# Pairing a minibinder with a strand of the cell division topological specificity factor

A phenylalanine in a loop between two strands marked one end of the site on the target, the cell division topological specificity factor of Rhizobium etli. All structures and outcomes here came from computation, and none was measured.

Target sequence: MNIFRLFNKQRTAPAARERLQVLLAHERSSAGSDLVSLLREEILAVIAKHVELDHDKVQVTIDRNEFVSTLEIDVEIPLNAAVQAA

Starting minibinder, 92 residues: PPGGPPLVEIQIWEDDDGTQFLDILIAPDPALLERARRRVRASRPDRRIENEPLQRLGEILAPALAALHDRIEAAYADELPNLIIIFRQRVV

Predicted complex (target, then binder):
Amino acid sequence: MNIFRLFNKQRTAPAARERLQVLLAHERSSAGSDLVSLLREEILAVIAKHVELDHDKVQVTIDRNEFVSTLEIDVEIPLNAAVQAA
Amino acid sequence: PPGGPPLVEIQIWEDDDGTQFLDILIAPDPALLERARRRVRASRPDRRIENEPLQRLGEILAPALAALHDRIEAAYADELPNLIIIFRQRVV
């Protein structure tokens, strides 16, 4: 129910600042590619709990600017899988 | 996670070919939700429809996607500010 303590333990200011600066120094495009790959695995795990899906039919993209991040998840699911009863 | 649960909207569309789509929009506030609506409309100028089986699927998936939104926001707030999730399913 309350899992906020796990994340609070990782928020020491000097370490967080250094990781962010290193990420910016190594290139934003590289960080973006790695993030999409990591998120794809999490997303597939979430969807697969509820529907049978072909991992090759799932596409994940991140479109971001200075102020807004959009994570798009595009899937093809057969109607039979989409309406499977609980 | 900071703040309350994200806003969720389920939309069901049909294109000119009769292909049906389930869209689930997750956003942290009403302005970002409206931005997500405009993005979906711009990429898919189709008509809204009602489809009870797809609505039920959306209602099953939406809480899972909202929880995913909370986890991503908690882990990557600096990398992904003002996060919108658009889940788009083509029914084949």

The binder's third strand paired with the target backbone from S69 to I77. Its second helix lay against target L39, E42, I43 and H50, and its first helix reached target D63, V68, T70 and E72. Each mutant was made from, and compared with, the baseline, meaning the best design up to that point.

## P53R and L57D

The predicted effect of P53R with L57D, both in the second helix, was positive. Proline had rested on target V83, whereas arginine hydrogen-bonded to the backbone of target L79 and A81, plausibly because it could reach the loop's free carbonyls. Binder position 57 moved from target A82 to V83, which binder I60 and L61 also picked up. Both edits entered the baseline, their separate shares unknown.

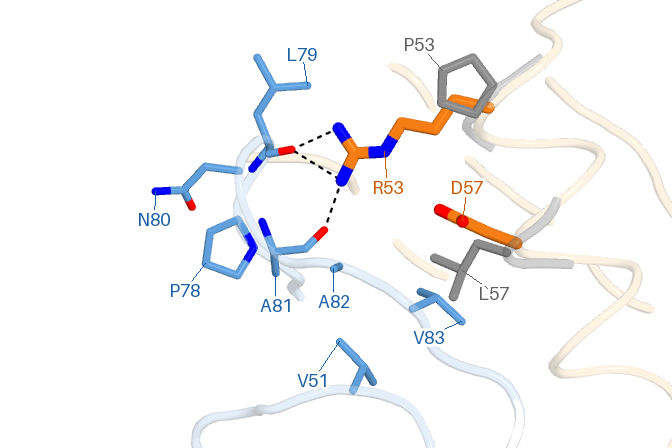
P53R and L57D, with old side chains gray, new ones orange, and target V51 and P78 through V83 blue. These views use one predicted model apiece and draw its polar contacts as dashes; the discussion ignores those that don't recur across predictions.

## R53L and F87M

R53L with F87M was predicted to be deleterious, though with some doubt. Leucine, whose side chain cannot hydrogen-bond, gave up the links to target L79 and A81 and found no lasting replacement. In the third strand, methionine kept phenylalanine's contacts with target I47, I73 and V75, making the helix edit the likelier cost. Neither was kept.

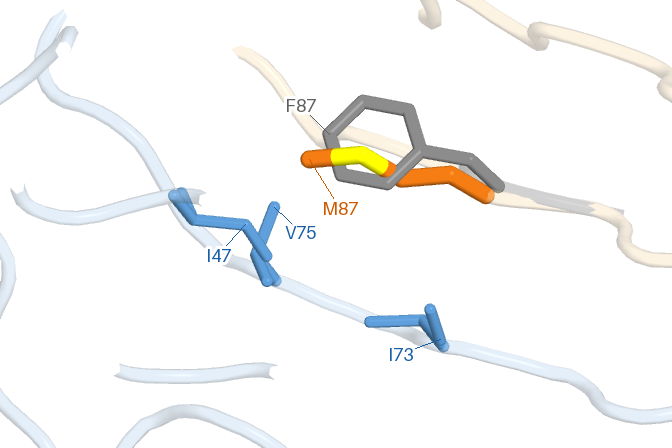
F87M beside target I47, I73 and V75.

## R39L and V92Y

Computed binding held roughly level with R39L and V92Y. The first helix lost its salt bridges to target D63 and E72, and leucine only grazed target T70. At the binder's end, tyrosine added packing on target I77 and P78 and a backbone hydrogen bond to target L79. Gain and loss may have cancelled, and the baseline stood.

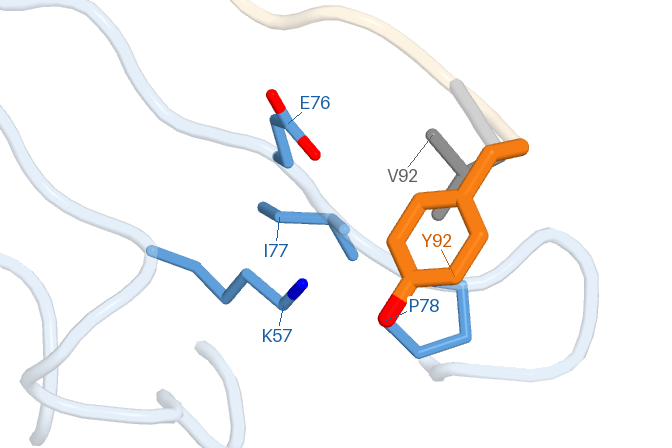
V92Y with target K57, E76, I77 and P78.

## R53P and I85L

Together, R53P and I85L were predicted to be neutral and were not adopted. Proline removed the helix's hydrogen bonds to target L79 and A81, while leucine in the strand reached target I73 as well as L71. Broader hydrophobic packing may have made up for the missing arginine.

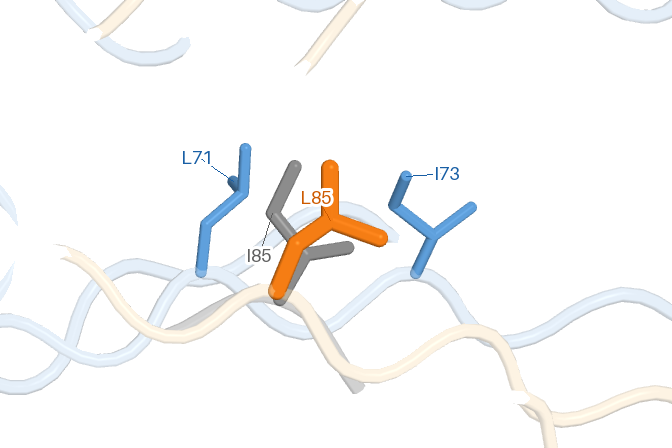
I85L next to target L71 and I73.

## F87L and R88D

The strand edits F87L and R88D left computed binding about the same. Leucine retained target I47 and I73 but lost V75. Aspartate brought a like charge near target D74, yet preserved the backbone bonds to target I73 and V75, which may explain the tolerance. The baseline did not change.

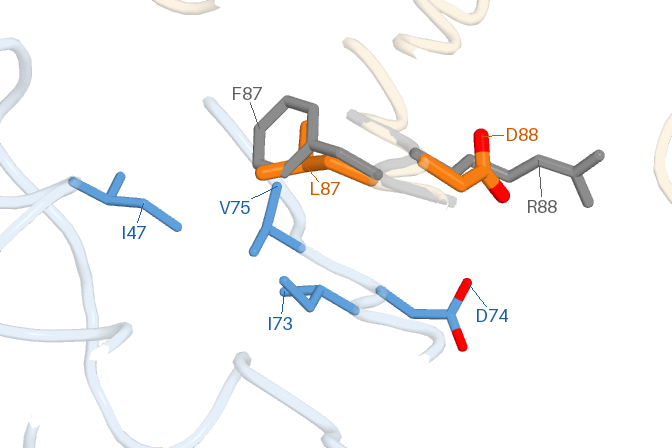
F87L and R88D near target I47, I73, D74 and V75, with the old binder laid onto the new pose.

## I85Y and Q89M

With I85Y and Q89M, computed binding went down. Tyrosine touched target I73 in addition to L71, while methionine kept glutamine's contact with target I77 but not V75. Binder N82 also lost its backbone bond to target S69. A bulky, polar-tipped ring may have fitted poorly at position 85, though either strand edit could have been responsible. Both were dropped.

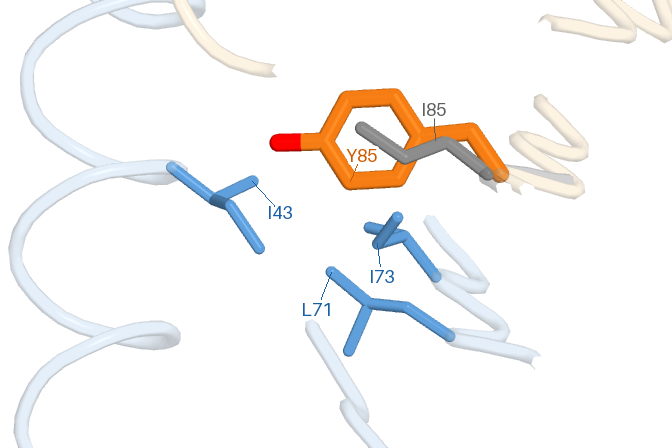
I85Y among target I43, L71 and I73.

## P81F and Q89Y

P81F with Q89Y had a negative predicted effect and was set aside. In the binder loop, phenylalanine added packing on target E66 and F67 and kept the bonds to target S69. In the strand, tyrosine exchanged target V75 for V83 while retaining I77. Binder I60 lost target H50 and Q84, so a shift in pose may have outweighed the local gains.

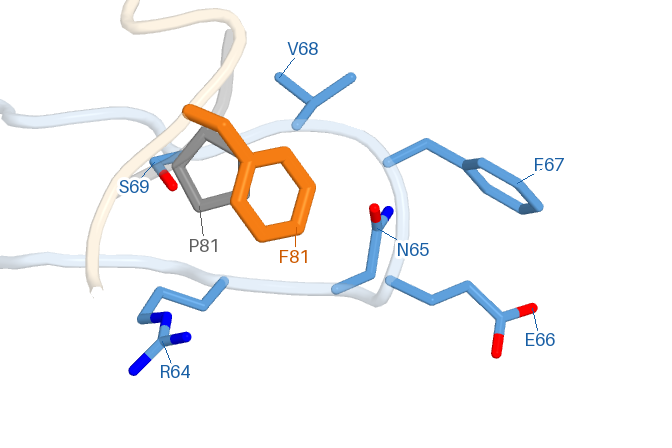
P81F by target R64 through S69, with the old binder superimposed on the new pose.

## I85M and Q89F

With I85M and Q89F, computed binding went up. Isoleucine had touched only target L71, and methionine also reached I43. Phenylalanine kept glutamine's contacts with target V75 and I77 and added I47. Each side chain now bridged the target's strand and helix, suggesting better filling of the hydrophobic space between them. The pair was carried forward.

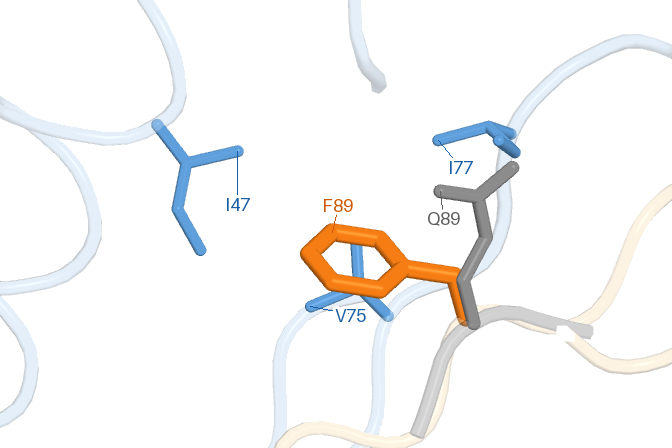
Q89F among target I47, V75 and I77.

## I72W and I84V

I72W with I84V made little predicted difference. In the second helix, tryptophan extended the contact with target L39 to E42, I43 and L71, and hydrogen-bonded to that glutamate. Valine preserved the strand pairing and the packing on target T70. Binder L80 lost target L35 and I62, perhaps offsetting the larger ring's reach. The baseline was retained.

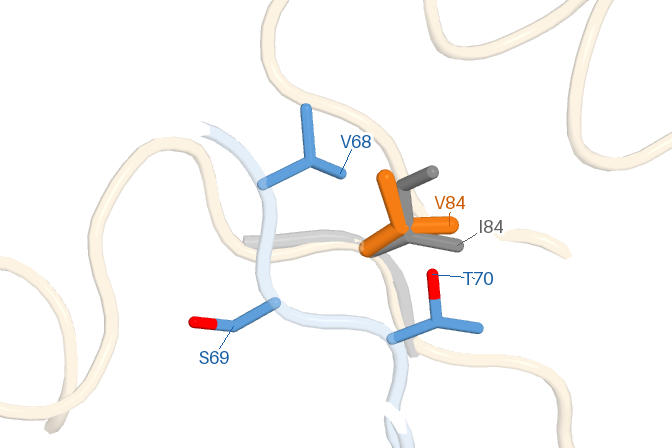
I84V opposite target V68, S69 and T70.

## D57Q and N82G

The D57Q and N82G mutant was predicted to be neutral. Glutamine stayed on target V83 and added a hydrogen bond to the backbone of target A81, but binder R53 lost its own bond there. In the loop, glycine replaced asparagine's bond to the target F67 backbone with a main-chain bond to target S69. Both looked like even exchanges, and the mutant was not taken forward.

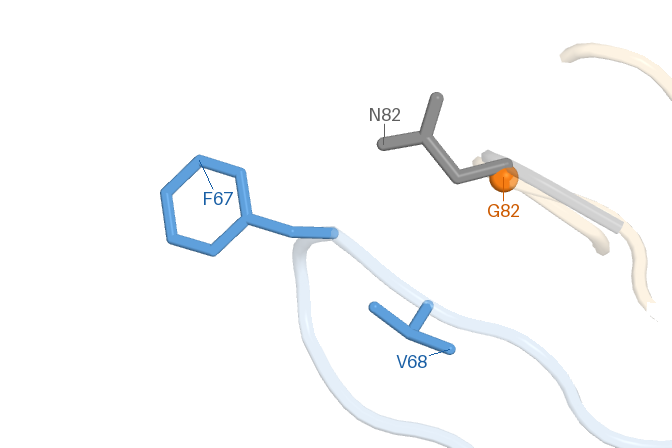
N82G beside target F67 and V68.

## I72S and L83N

Computed binding scarcely moved with I72S and L83N, so the baseline stayed. Where isoleucine had packed against target L39, serine merely brushed L39 and E42. At the start of the strand, asparagine swapped packing on target S69 and L71 for hydrogen bonds to S69. These, and a new bond from binder Y76 to target E42, may have compensated for the lost hydrophobic contact.

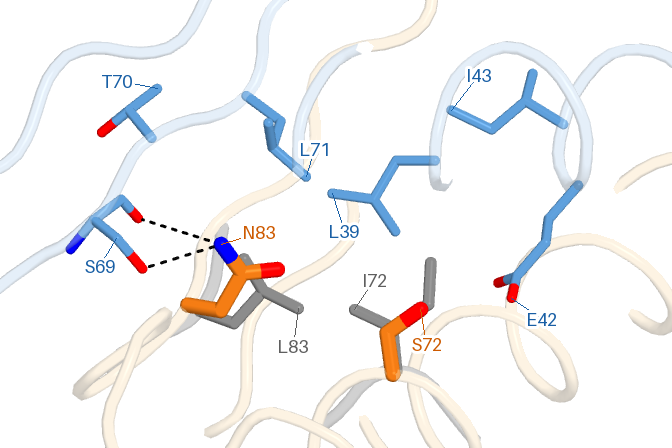
I72S and L83N with target L39, E42, I43, S69, T70 and L71.

## R53P and M85I

Restoring two starting residues through R53P and M85I was predicted to be deleterious. Proline again forfeited the bonds to target L79 and A81, and isoleucine held target L71 without reaching I43. R53P had been tolerated when I85L broadened the strand's packing, so giving up contacts at both places may have been the problem. The baseline kept R53 and M85.

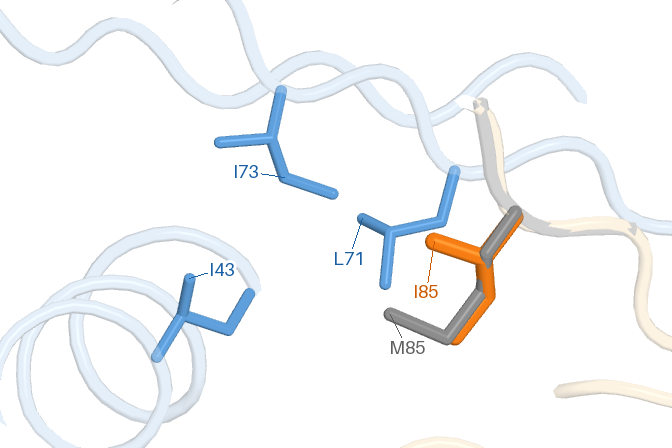
M85I among target I43, L71 and I73.

## Y76F and M85L

Y76F with M85L had no clear predicted effect. In the binder loop, phenylalanine kept target L35 but left L39 for L20 and L24. Leucine in the strand held target L71 and lost I43. New salt bridges from binder R44 to target E72 and D74 made the balance hard to assign. Neither edit was retained.

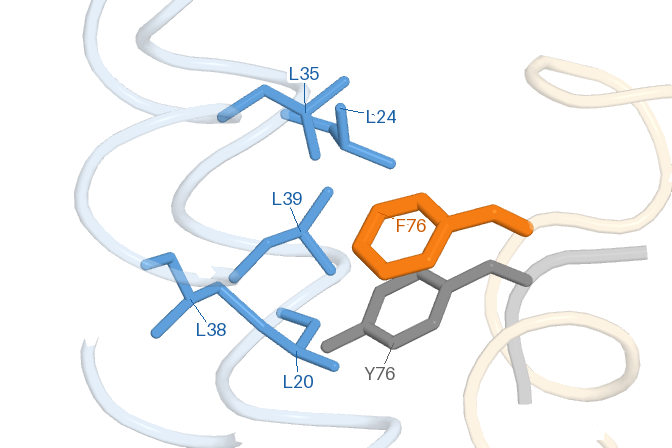
Y76F with target L20, L24, L35, L38 and L39.

## I84H and V92K

The prediction for I84H with V92K was neutral, leaving the baseline in place. Histidine added hydrogen bonds to target T70 and the S69 backbone. Lysine lay against target E76 as valine had, while binder R90 lost its salt bridge to that residue. Both strand positions kept their backbone pairing, which perhaps mattered more than their side chains.

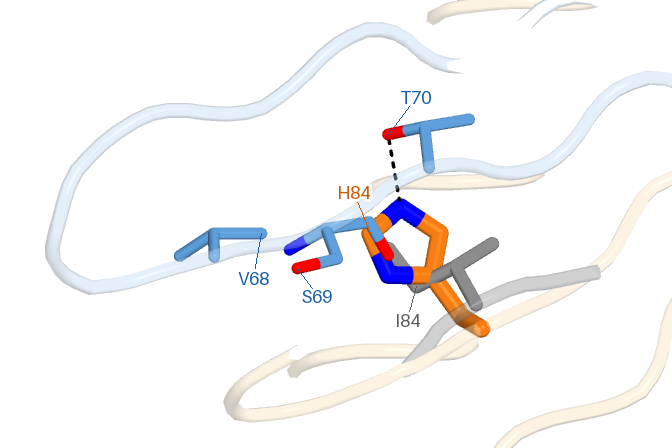
I84H opposite target V68, S69 and T70.

## N82G and V91Y

N82G combined with V91Y was predicted to be beneficial, and this mutant became the baseline. Glycine again traded the bond to target F67 for a backbone bond to S69, and binder P81 gained packing on target F67. Near the strand's end, tyrosine kept target I77 but lost L79. N82G had been neutral alongside D57Q, hinting at a role for tyrosine or the combination, but the contacts did not explain the gain.

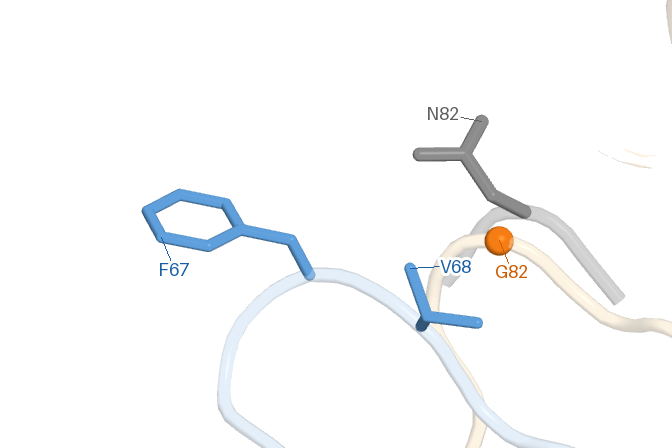
N82G next to target F67 and V68.

## F87Y and Y91V

The predicted effect of F87Y with Y91V was negative, and both were discarded. Tyrosine touched target I47 and I73 as phenylalanine had, while valine regained target L79 alongside I77. Binder R71 lost its salt bridge to target E42, and binder V92 its backbone bond to target L79. The cost could have come from placing a hydroxyl among hydrophobic residues, from removing binder Y91, or from both.

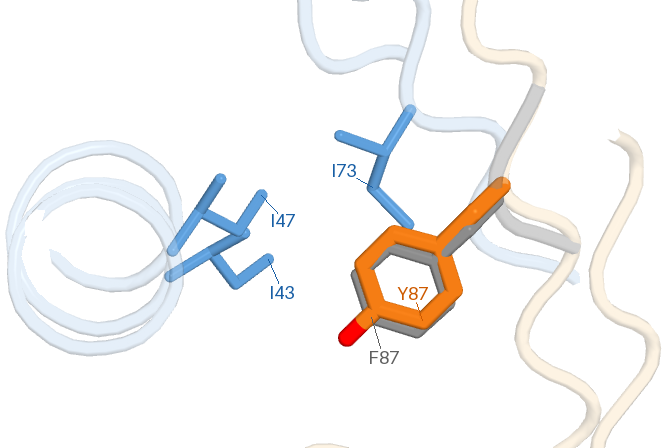
F87Y among target I43, I47 and I73.

## P53R, L57D, N82G, I85M, Q89F and V91Y together

The best design overall carried these six edits. It ranked far above the start in predicted binding, and its interface was modelled with confidence.

Final sequence: PPGGPPLVEIQIWEDDDGTQFLDILIAPDPALLERARRRVRASRPDRRIENERLQRDGEILAPALAALHDRIEAAYADELPGLIMIFRFRYV

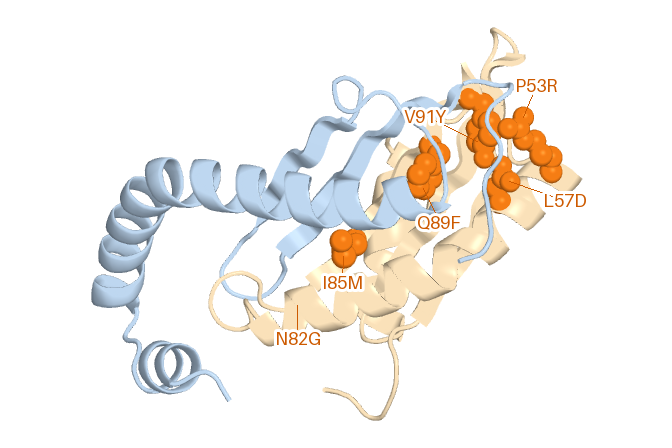
The final complex, with the target pale blue, the binder pale orange and side chains that differ from the start as orange spheres.

The predictions favored a binder strand paired with target S69, L71, I73, V75 and I77 through the backbone of positions 84, 86, 88, 90 and 92. Between these, they favored hydrophobic side chains spanning the target's strand and helix: binder M85 against target I43 and L71, F87 against target I47 and I73, and F89 against target I47, V75 and I77. Leucine was tolerated at binder positions 85 and 87, and binder G82 and Y91 were favored together.

In the second helix, the preferred pair was R53, donating hydrogen bonds to the target's loop backbone, and D57 beside target V83. Binder positions 72, 83, 84, 88 and 92 accepted quite different side chains, and extra contacts there brought no clear predicted gain.

The changes to avoid were those seen only in mutants with lower computed binding: tyrosine at binder position 85, 87 or 89, methionine at 89, phenylalanine at 81 and, less certainly, L53 with M87. Reverting positions 53 and 85 together was also disfavored. Because every mutant carried two edits, these preferences applied most firmly to the combinations tried.